Substitutions in an antibody Fv against the toxin RelE

The target was the bacterial addiction module toxin RelE: MKPIKFVATALDDLREFPLVVRRECGYQLDRAQHGLEPADWKAMPGVGLGVREIRVRDHTGAFRVIYAAKLADYVYVLHCFQKKSQKTSAADLNLAAKRLAQVVAEIKEGER

The starting Fv had a heavy (H:) and a light (L:) chain, each numbered sequentially: VH: QVQLVQSGAEVKKPGSSVKVSCKASGGTLSDYFVHWVRQAPGQGLEWMGEIAPLFGVEDYNQRFKGRVTITADESTSTAYMELSSLRSEDTAVYYCARTDYTLGSRALAIWGQGTLVTVSS VL: DIVMTQTPLSLSVTPGQPASISCRSSQSLLNSNGNSDLHWYLQKPGQSPQLLIYEASNRESGVPDRFSGSGSGTDFTLKISRVEAEDVGVYYCMQNLQLPPTFGQGTKLEIK

This is the structural model for those sequences.
Amino acid sequence: MKPIKFVATALDDLREFPLVVRRECGYQLDRAQHGLEPADWKAMPGVGLGVREIRVRDHTGAFRVIYAAKLADYVYVLHCFQKKSQKTSAADLNLAAKRLAQVVAEIKEGER
Amino acid sequence: QVQLVQSGAEVKKPGSSVKVSCKASGGTLSDYFVHWVRQAPGQGLEWMGEIAPLFGVEDYNQRFKGRVTITADESTSTAYMELSSLRSEDTAVYYCARTDYTLGSRALAIWGQGTLVTVSS
Amino acid sequence: DIVMTQTPLSLSVTPGQPASISCRSSQSLLNSNGNSDLHWYLQKPGQSPQLLIYEASNRESGVPDRFSGSGSGTDFTLKISRVEAEDVGVYYCMQNLQLPPTFGQGTKLEIK
């Protein structure tokens, strides 16, 4: 089982989700920590190898949690956001990729 | 493993409040859903509310009409349940219980020893 | 609220004989993962409840294999293949799929 690390503002962003959505995200991230698949997820190879998007919705919209579980001994939550359109925006993908690069750099620094 | 240790029994008068603590040993509190469940003498289990501080979750059973407040102190790995405007019907054993993420389920896997609260006039 | 109905409310069983406890929910307990969010607890006299079965059919660590759970959706069963003296107590089913989480009324098991 892997502990969670929230990158940059990801935790604050998750806490802005509706309560029902936050409760569901908590349980789905718990599954990811056990190496299990979330109920509804999508591979995000454009962000990085082993990056996935947890997909949750309620009556107010569709919400996404982008995470990486194949790096060090952690599940890294990179970006949490509400979708504004059918496709995940380039801005959200670029932010997740930027945060992944930060995590990879930090891991390499600790390996020295 | 993780154990939940609750504060001791209390005797209270009607109209007062009680605050029961639940301390996690051998782990942290912040990554988990902590629930409060009570049991009146000879009765079944009744869910009171939950907190998950990491995710900003705080939910209450409407049957208590705002008399319950659940809080957590992450630095001491301790959750608290406060029940106000006590009535004789609130005489019960109060349990804290926690999910265990090693199961990947919403089951209440770990339970405290219980705290008897007696409300007598 | 999801109503959880247990039958019977009381059992008196000769040691070595089987026992069966039913739990029915007023709504489906299937979660988005396809698992039923139905859990069984035993409360032995003078003790806290302890988890026996999670997600309808998975035994918790340390639970004897004479305990088994089955069912899906709305109808669930806990079976004890051969009742022993240590099995005495009150059995509860519970759902945590929807707020508020709810318990069945309990089934008291006694030895004849």

Nothing was measured at the bench, so every structure and every effect on binding is a prediction.

The first mutant, H:Gly56Asp, gained predicted affinity. In CDR-H2, the glycine had made a backbone hydrogen bond to the target's Arg22. The aspartate kept that bond and added packing against the target's Arg15. No salt bridge appeared, but an acidic side chain plausibly suited a spot flanked by two arginines. This mutant became the running best.

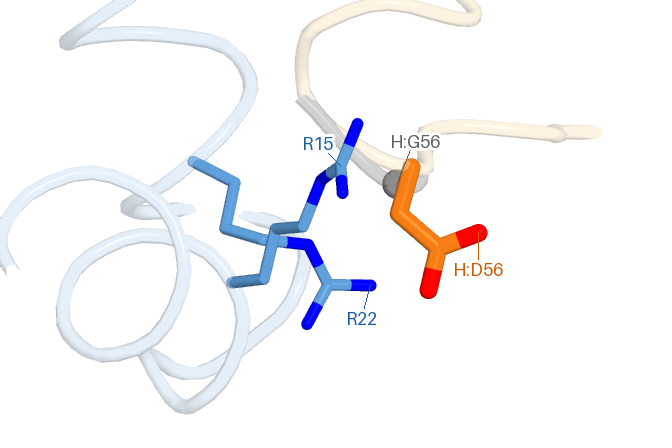
H:Gly56Asp is shown with the old residue in gray, the new side chain in orange and target residues Arg15 and Arg22 in blue. The close-ups each come from a single predicted structure, whose polar contacts are dashed; the description keeps to bonds found in a majority of the models.

Next came L:Asn96Asp, whose modelled binding was far weaker than that of the running best. The CDR-L3 asparagine had hydrogen-bonded to the target's Arg23 and Tyr27, whereas the mutant could not be placed reliably on the target. Aspartate looks attractive beside an arginine, but it gives up the amide's ability to donate a hydrogen bond and carries a charge that is costly to bury. Either could explain the loss, and the asparagine stayed.

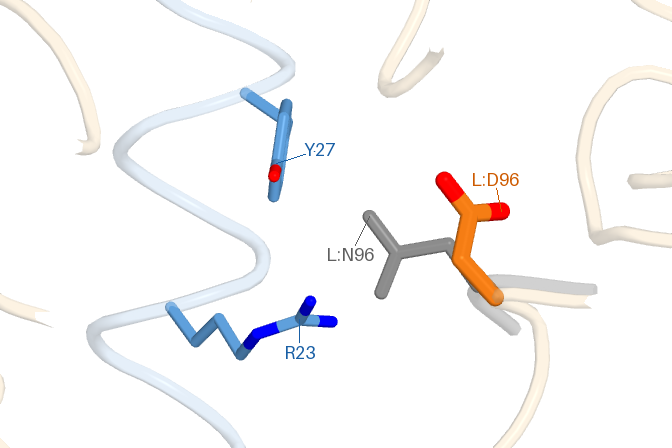
L:Asn96Asp is shown with target residues Arg23 and Tyr27.

Applied together, H:Ser30Trp and H:Arg106Ile were predicted to be severely detrimental to binding. H:Ser30, in CDR-H1, had no consistent contact with the target. H:Arg106, in CDR-H3, had formed a salt bridge with the target's Glu24 and rested against its Tyr27, although it lay near the positive charge of its Arg23. The mutant gave no dependable complex and was dropped. The lost salt bridge was the obvious suspect, but the bulky tryptophan could also have contributed.

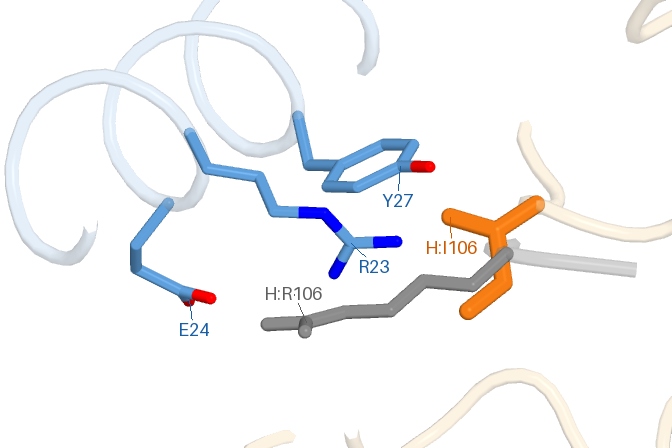
H:Arg106Ile is shown with target residues Arg23, Glu24 and Tyr27.

When H:Phe55Asp was made, the Fv was expected to bind far worse. This CDR-H2 phenylalanine had laid its ring against the target's Leu14 and Gly26, with a backbone hydrogen bond to the target's Arg22. No convincing binding mode emerged with aspartate, probably because a short, charged side chain could not cover that nonpolar patch. The running best was unchanged.

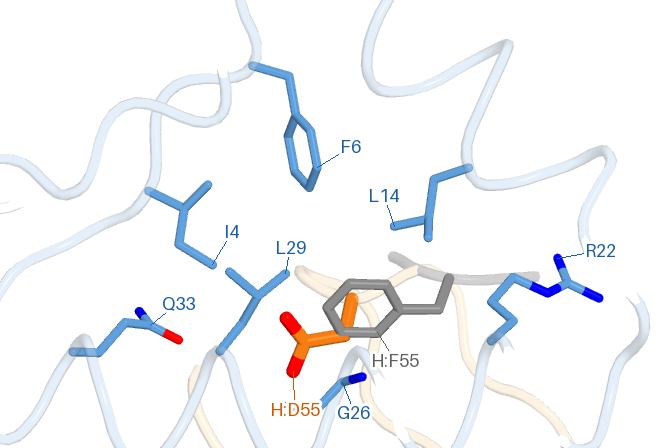
H:Phe55Asp is shown among target residues including Leu14, Arg22 and Gly26.

Against the target, the mutant combining H:Tyr32Thr and L:Asn96Ser performed far worse in the predictions than the running best. H:Tyr32, in CDR-H1, had made no lasting target contact, while L:Asn96 had bonded to the target's Arg23 and Tyr27. Serine may have been too short to reach both, or the tyrosine may have supported its own loop. The complex was too uncertain to separate these possibilities, and neither substitution was kept.

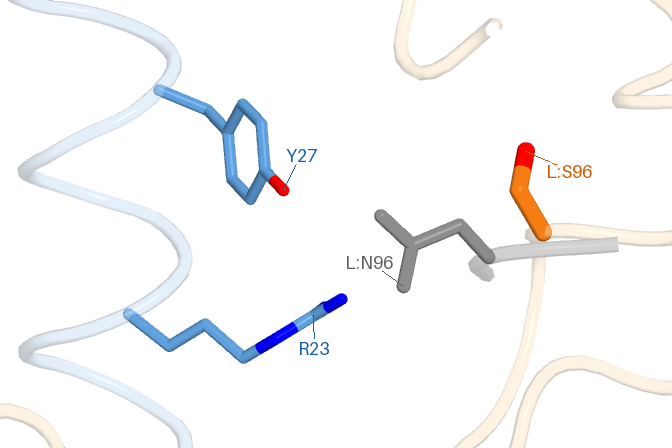
L:Asn96Ser is shown beside target residues Arg23 and Tyr27.

Taken alone, H:Tyr101His was predicted to tighten binding relative to the running best. The CDR-H3 tyrosine had packed against the target's Met1, Asp30 and His34, with a backbone hydrogen bond to the last. Histidine gave up the packing on His34, kept the rest and added a hydrogen bond to Asp30. Elsewhere, L:Asn33 lost its packing against the target's Ala39. The new bond from the smaller, polar ring seemed to outweigh those losses, and the substitution was carried forward.

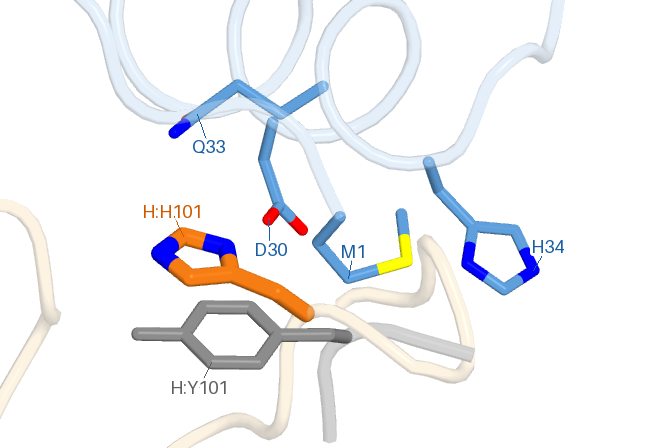
H:Tyr101His is shown with target residues Met1, Asp30, Gln33 and His34.

The H:Arg106Gly mutant lost a great deal of predicted affinity. Glycine removed the side chain that had paired with the target's Glu24 and lain against its Tyr27, and the Fv no longer settled into a clear position. Because this substitution came alone, it suggested that those contacts were worth more than any relief from repulsion by the target's Arg23, though a more flexible loop may also have hurt. The arginine was retained.

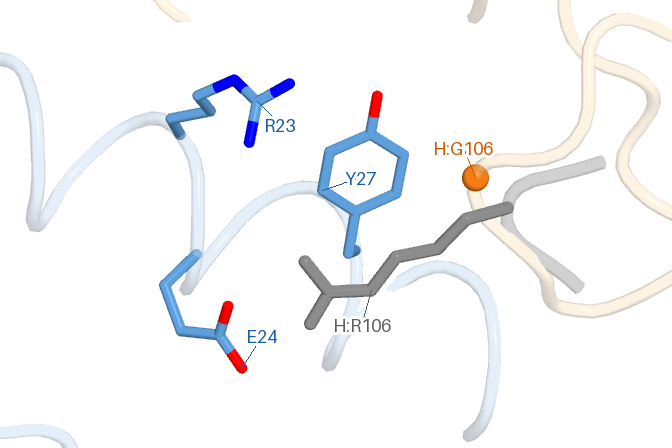
H:Arg106Gly is shown beside target residues Arg23, Glu24 and Tyr27.

For L:Leu99Val, computed binding was stronger than that of the running best. Both side chains at this CDR-L3 position packed against the target's Arg23, so the local contacts did not explain the gain. L:Asn33 regained its packing against the target's Ala39, hinting that the shorter valine let the light chain sit a little differently. The valine joined the running best.

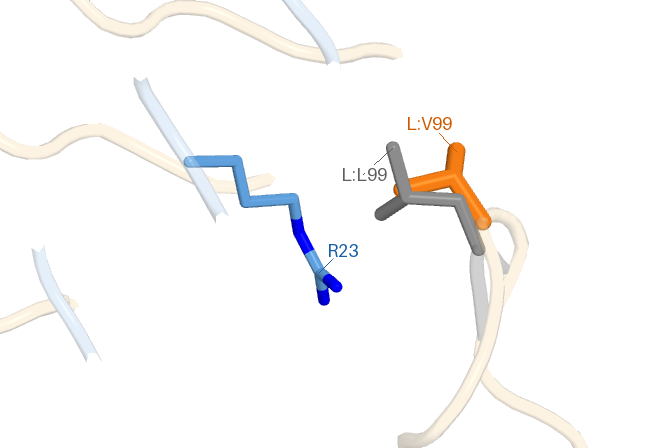
L:Leu99Val is shown with target residue Arg23.

Introduced as a pair, H:Phe33Leu and L:Leu97His were predicted to be highly detrimental. H:Phe33, in CDR-H1, had packed against Arg23, Gly26 and Tyr27 along a target helix, whereas L:Leu97, in CDR-L3, had only grazed that arginine. The mutant yielded no trustworthy arrangement and was set aside. A helical glycine leaves a shallow hollow that a flat ring may cover better than leucine, but a cost from the histidine could not be excluded.

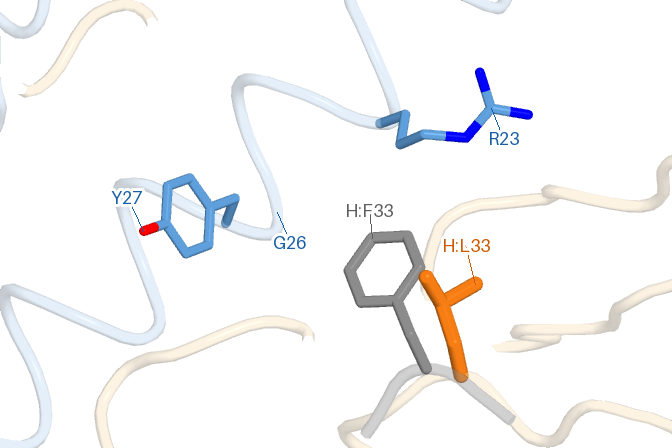
H:Phe33Leu is shown with target residues Arg23, Gly26 and Tyr27.

Once H:Gly104Glu was made, the Fv was expected to bind much worse. The CDR-H3 glycine had lightly brushed the target's Asp30, Arg31 and Leu36. Glutamate packed against that leucine, but two hydrogen bonds vanished elsewhere: one from H:His35 to the target's Tyr27, and one from L:Ser32 to the backbone of its Ala39. The added bulk, perhaps with repulsion from the target's Asp30, may have shifted the Fv. Glycine stayed.

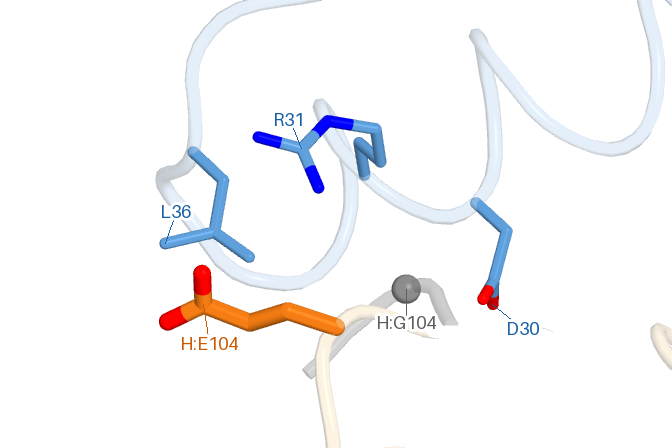
H:Gly104Glu is shown with target residues Asp30, Arg31 and Leu36.

Against the target, L:Ser32Lys was predicted to perform on par with the running best. The CDR-L1 serine had hydrogen-bonded to the backbone of Ala39 in a target loop. Lysine instead packed against that loop's Ala39 and Asp40 and formed a salt bridge with the latter. Salt bridges that compete with water often add little, so this may have been an even trade. The running best stayed as it was.

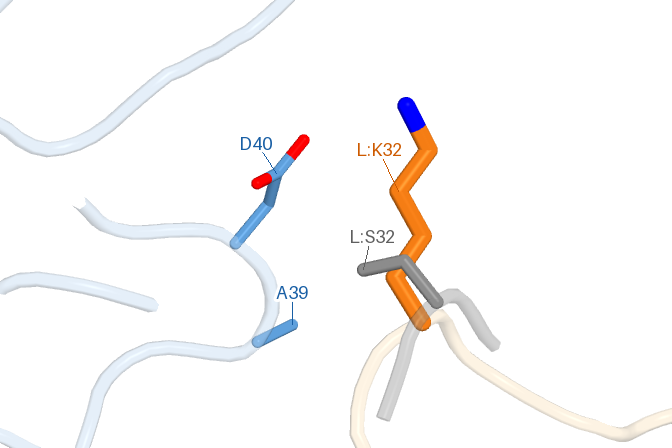
L:Ser32Lys is shown with target residues Ala39 and Asp40.

Taken together, H:Phe55Tyr and L:Ser32Lys gave tighter predicted binding than the running best. Like the phenylalanine, the tyrosine packed against the target's Leu14, Gly26 and Leu29 and made a backbone hydrogen bond to its Arg22. The lysine exchanged the serine's hydrogen bond for packing against the target's Asp40, and L:Glu55 in CDR-L2 gained a salt bridge to the target's Arg31. Since the lysine alone had been neutral, the tyrosine probably mattered, by itself or in combination, although its own contacts did not show why. Both substitutions were carried forward.

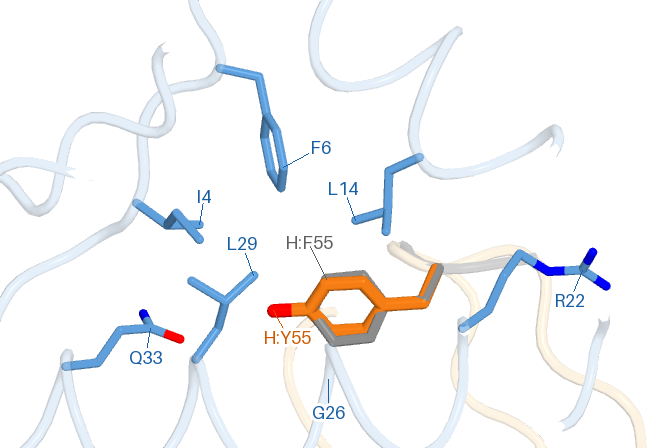
H:Phe55Tyr is shown among target residues including Leu14, Arg22, Gly26 and Leu29.

The mutant carrying H:Gly104Gln and L:Asn35Asp lost predicted affinity by a wide margin. In the running best, the backbone of H:Gly104 had hydrogen-bonded to the target's Arg31, which L:Asn35 in CDR-L1 had scarcely reached. Glutamine instead bonded to the target's His34 and packed against its His34 and Leu36, while the aspartate found no steady partner. L:Asn33 gained packing on the target's Arg31, but H:His35, H:Val57 and H:Thr102 lost contacts with its Tyr27, Arg23 and His34, respectively. This again suggested that a long side chain in place of H:Gly104 displaced the Fv, though the aspartate may have shared the blame. Neither was kept.

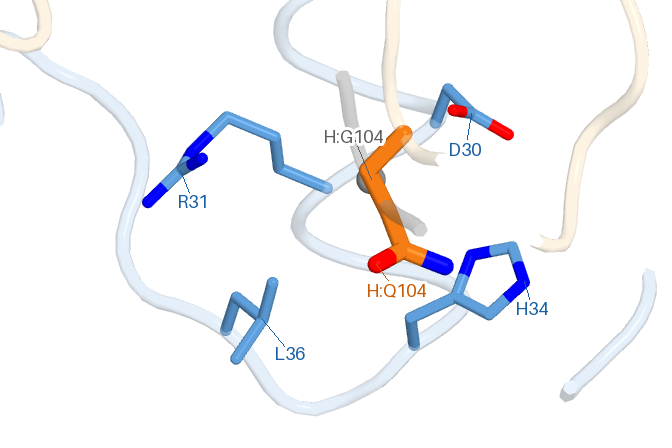
H:Gly104Gln is shown with target residues Asp30, Arg31, His34 and Leu36.

Next assessed was H:Phe33Leu with H:Thr102Gln, and its modelled binding was far weaker than that of the running best. Leucine held none of the ring's contacts with the target's Arg23, Gly26 and Tyr27, whereas the CDR-H3 glutamine preserved the threonine's backbone hydrogen bond to the target's His34. H:Tyr55 gained packing against the target's Phe6, but H:His35, L:Lys32 and L:Glu55 lost their respective contacts with its Tyr27, Asp40 and Arg31. The pattern pointed toward the missing ring, although neither substitution was tested alone. Both were discarded.

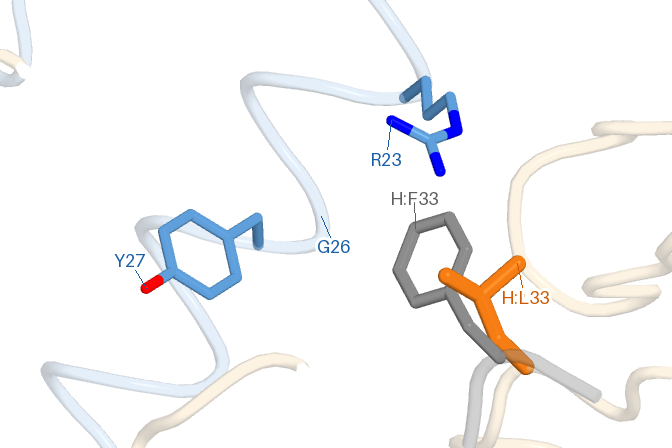
H:Phe33Leu is shown beside target residues Arg23, Gly26 and Tyr27.

Applied to the running best, L:Val99Ala was predicted to be neutral for binding. Alanine still packed against the target's Arg23, suggesting that a small nonpolar side chain was enough here. The valine remained.

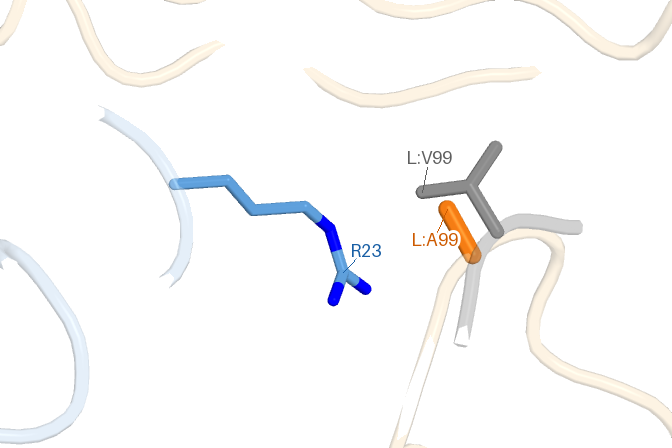
L:Val99Ala is shown with target residue Arg23.

The best design overall carried H:Phe55Tyr, H:Gly56Asp, H:Tyr101His, L:Ser32Lys and L:Leu99Val. Its interface was modelled with confidence, and it was predicted to bind far better than the starting Fv.

Its sequence was: VH: QVQLVQSGAEVKKPGSSVKVSCKASGGTLSDYFVHWVRQAPGQGLEWMGEIAPLYDVEDYNQRFKGRVTITADESTSTAYMELSSLRSEDTAVYYCARTDHTLGSRALAIWGQGTLVTVSS VL: DIVMTQTPLSLSVTPGQPASISCRSSQSLLNKNGNSDLHWYLQKPGQSPQLLIYEASNRESGVPDRFSGSGSGTDFTLKISRVEAEDVGVYYCMQNLQVPPTFGQGTKLEIK

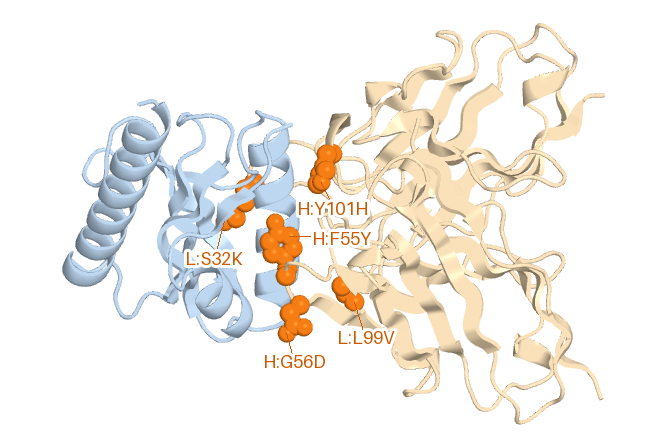
The whole final complex is shown with the target in pale blue, the Fv in pale orange and the side chains that differ from the start as orange spheres.

The predictions favored a binder built around the target helix bearing Arg23, Glu24, Gly26 and Tyr27. That surface was met by an aromatic ring at H:Phe33, a neutral amide at L:Asn96 and a long, positive side chain at H:Arg106. H:Glu50 also formed a salt bridge with the target's Arg23, and H:His35 bonded to its Tyr27, though neither was varied. The nonpolar patch around the target's Leu14 and Leu29 favored another aromatic ring, H:Tyr55.

Around that core, the predictions preferred an acidic H:Asp56 beside the target's Arg15 and Arg22, a hydrogen-bonding H:His101 facing its Asp30, and a small nonpolar residue such as L:Val99 against its Arg23. Serine and lysine fared alike beside the target loop at Ala39 and Asp40. The predictions argued against aspartate in place of H:Phe55 or L:Asn96, against removing H:Arg106 or, less certainly, the ring of H:Phe33, and against putting a long side chain in place of H:Gly104.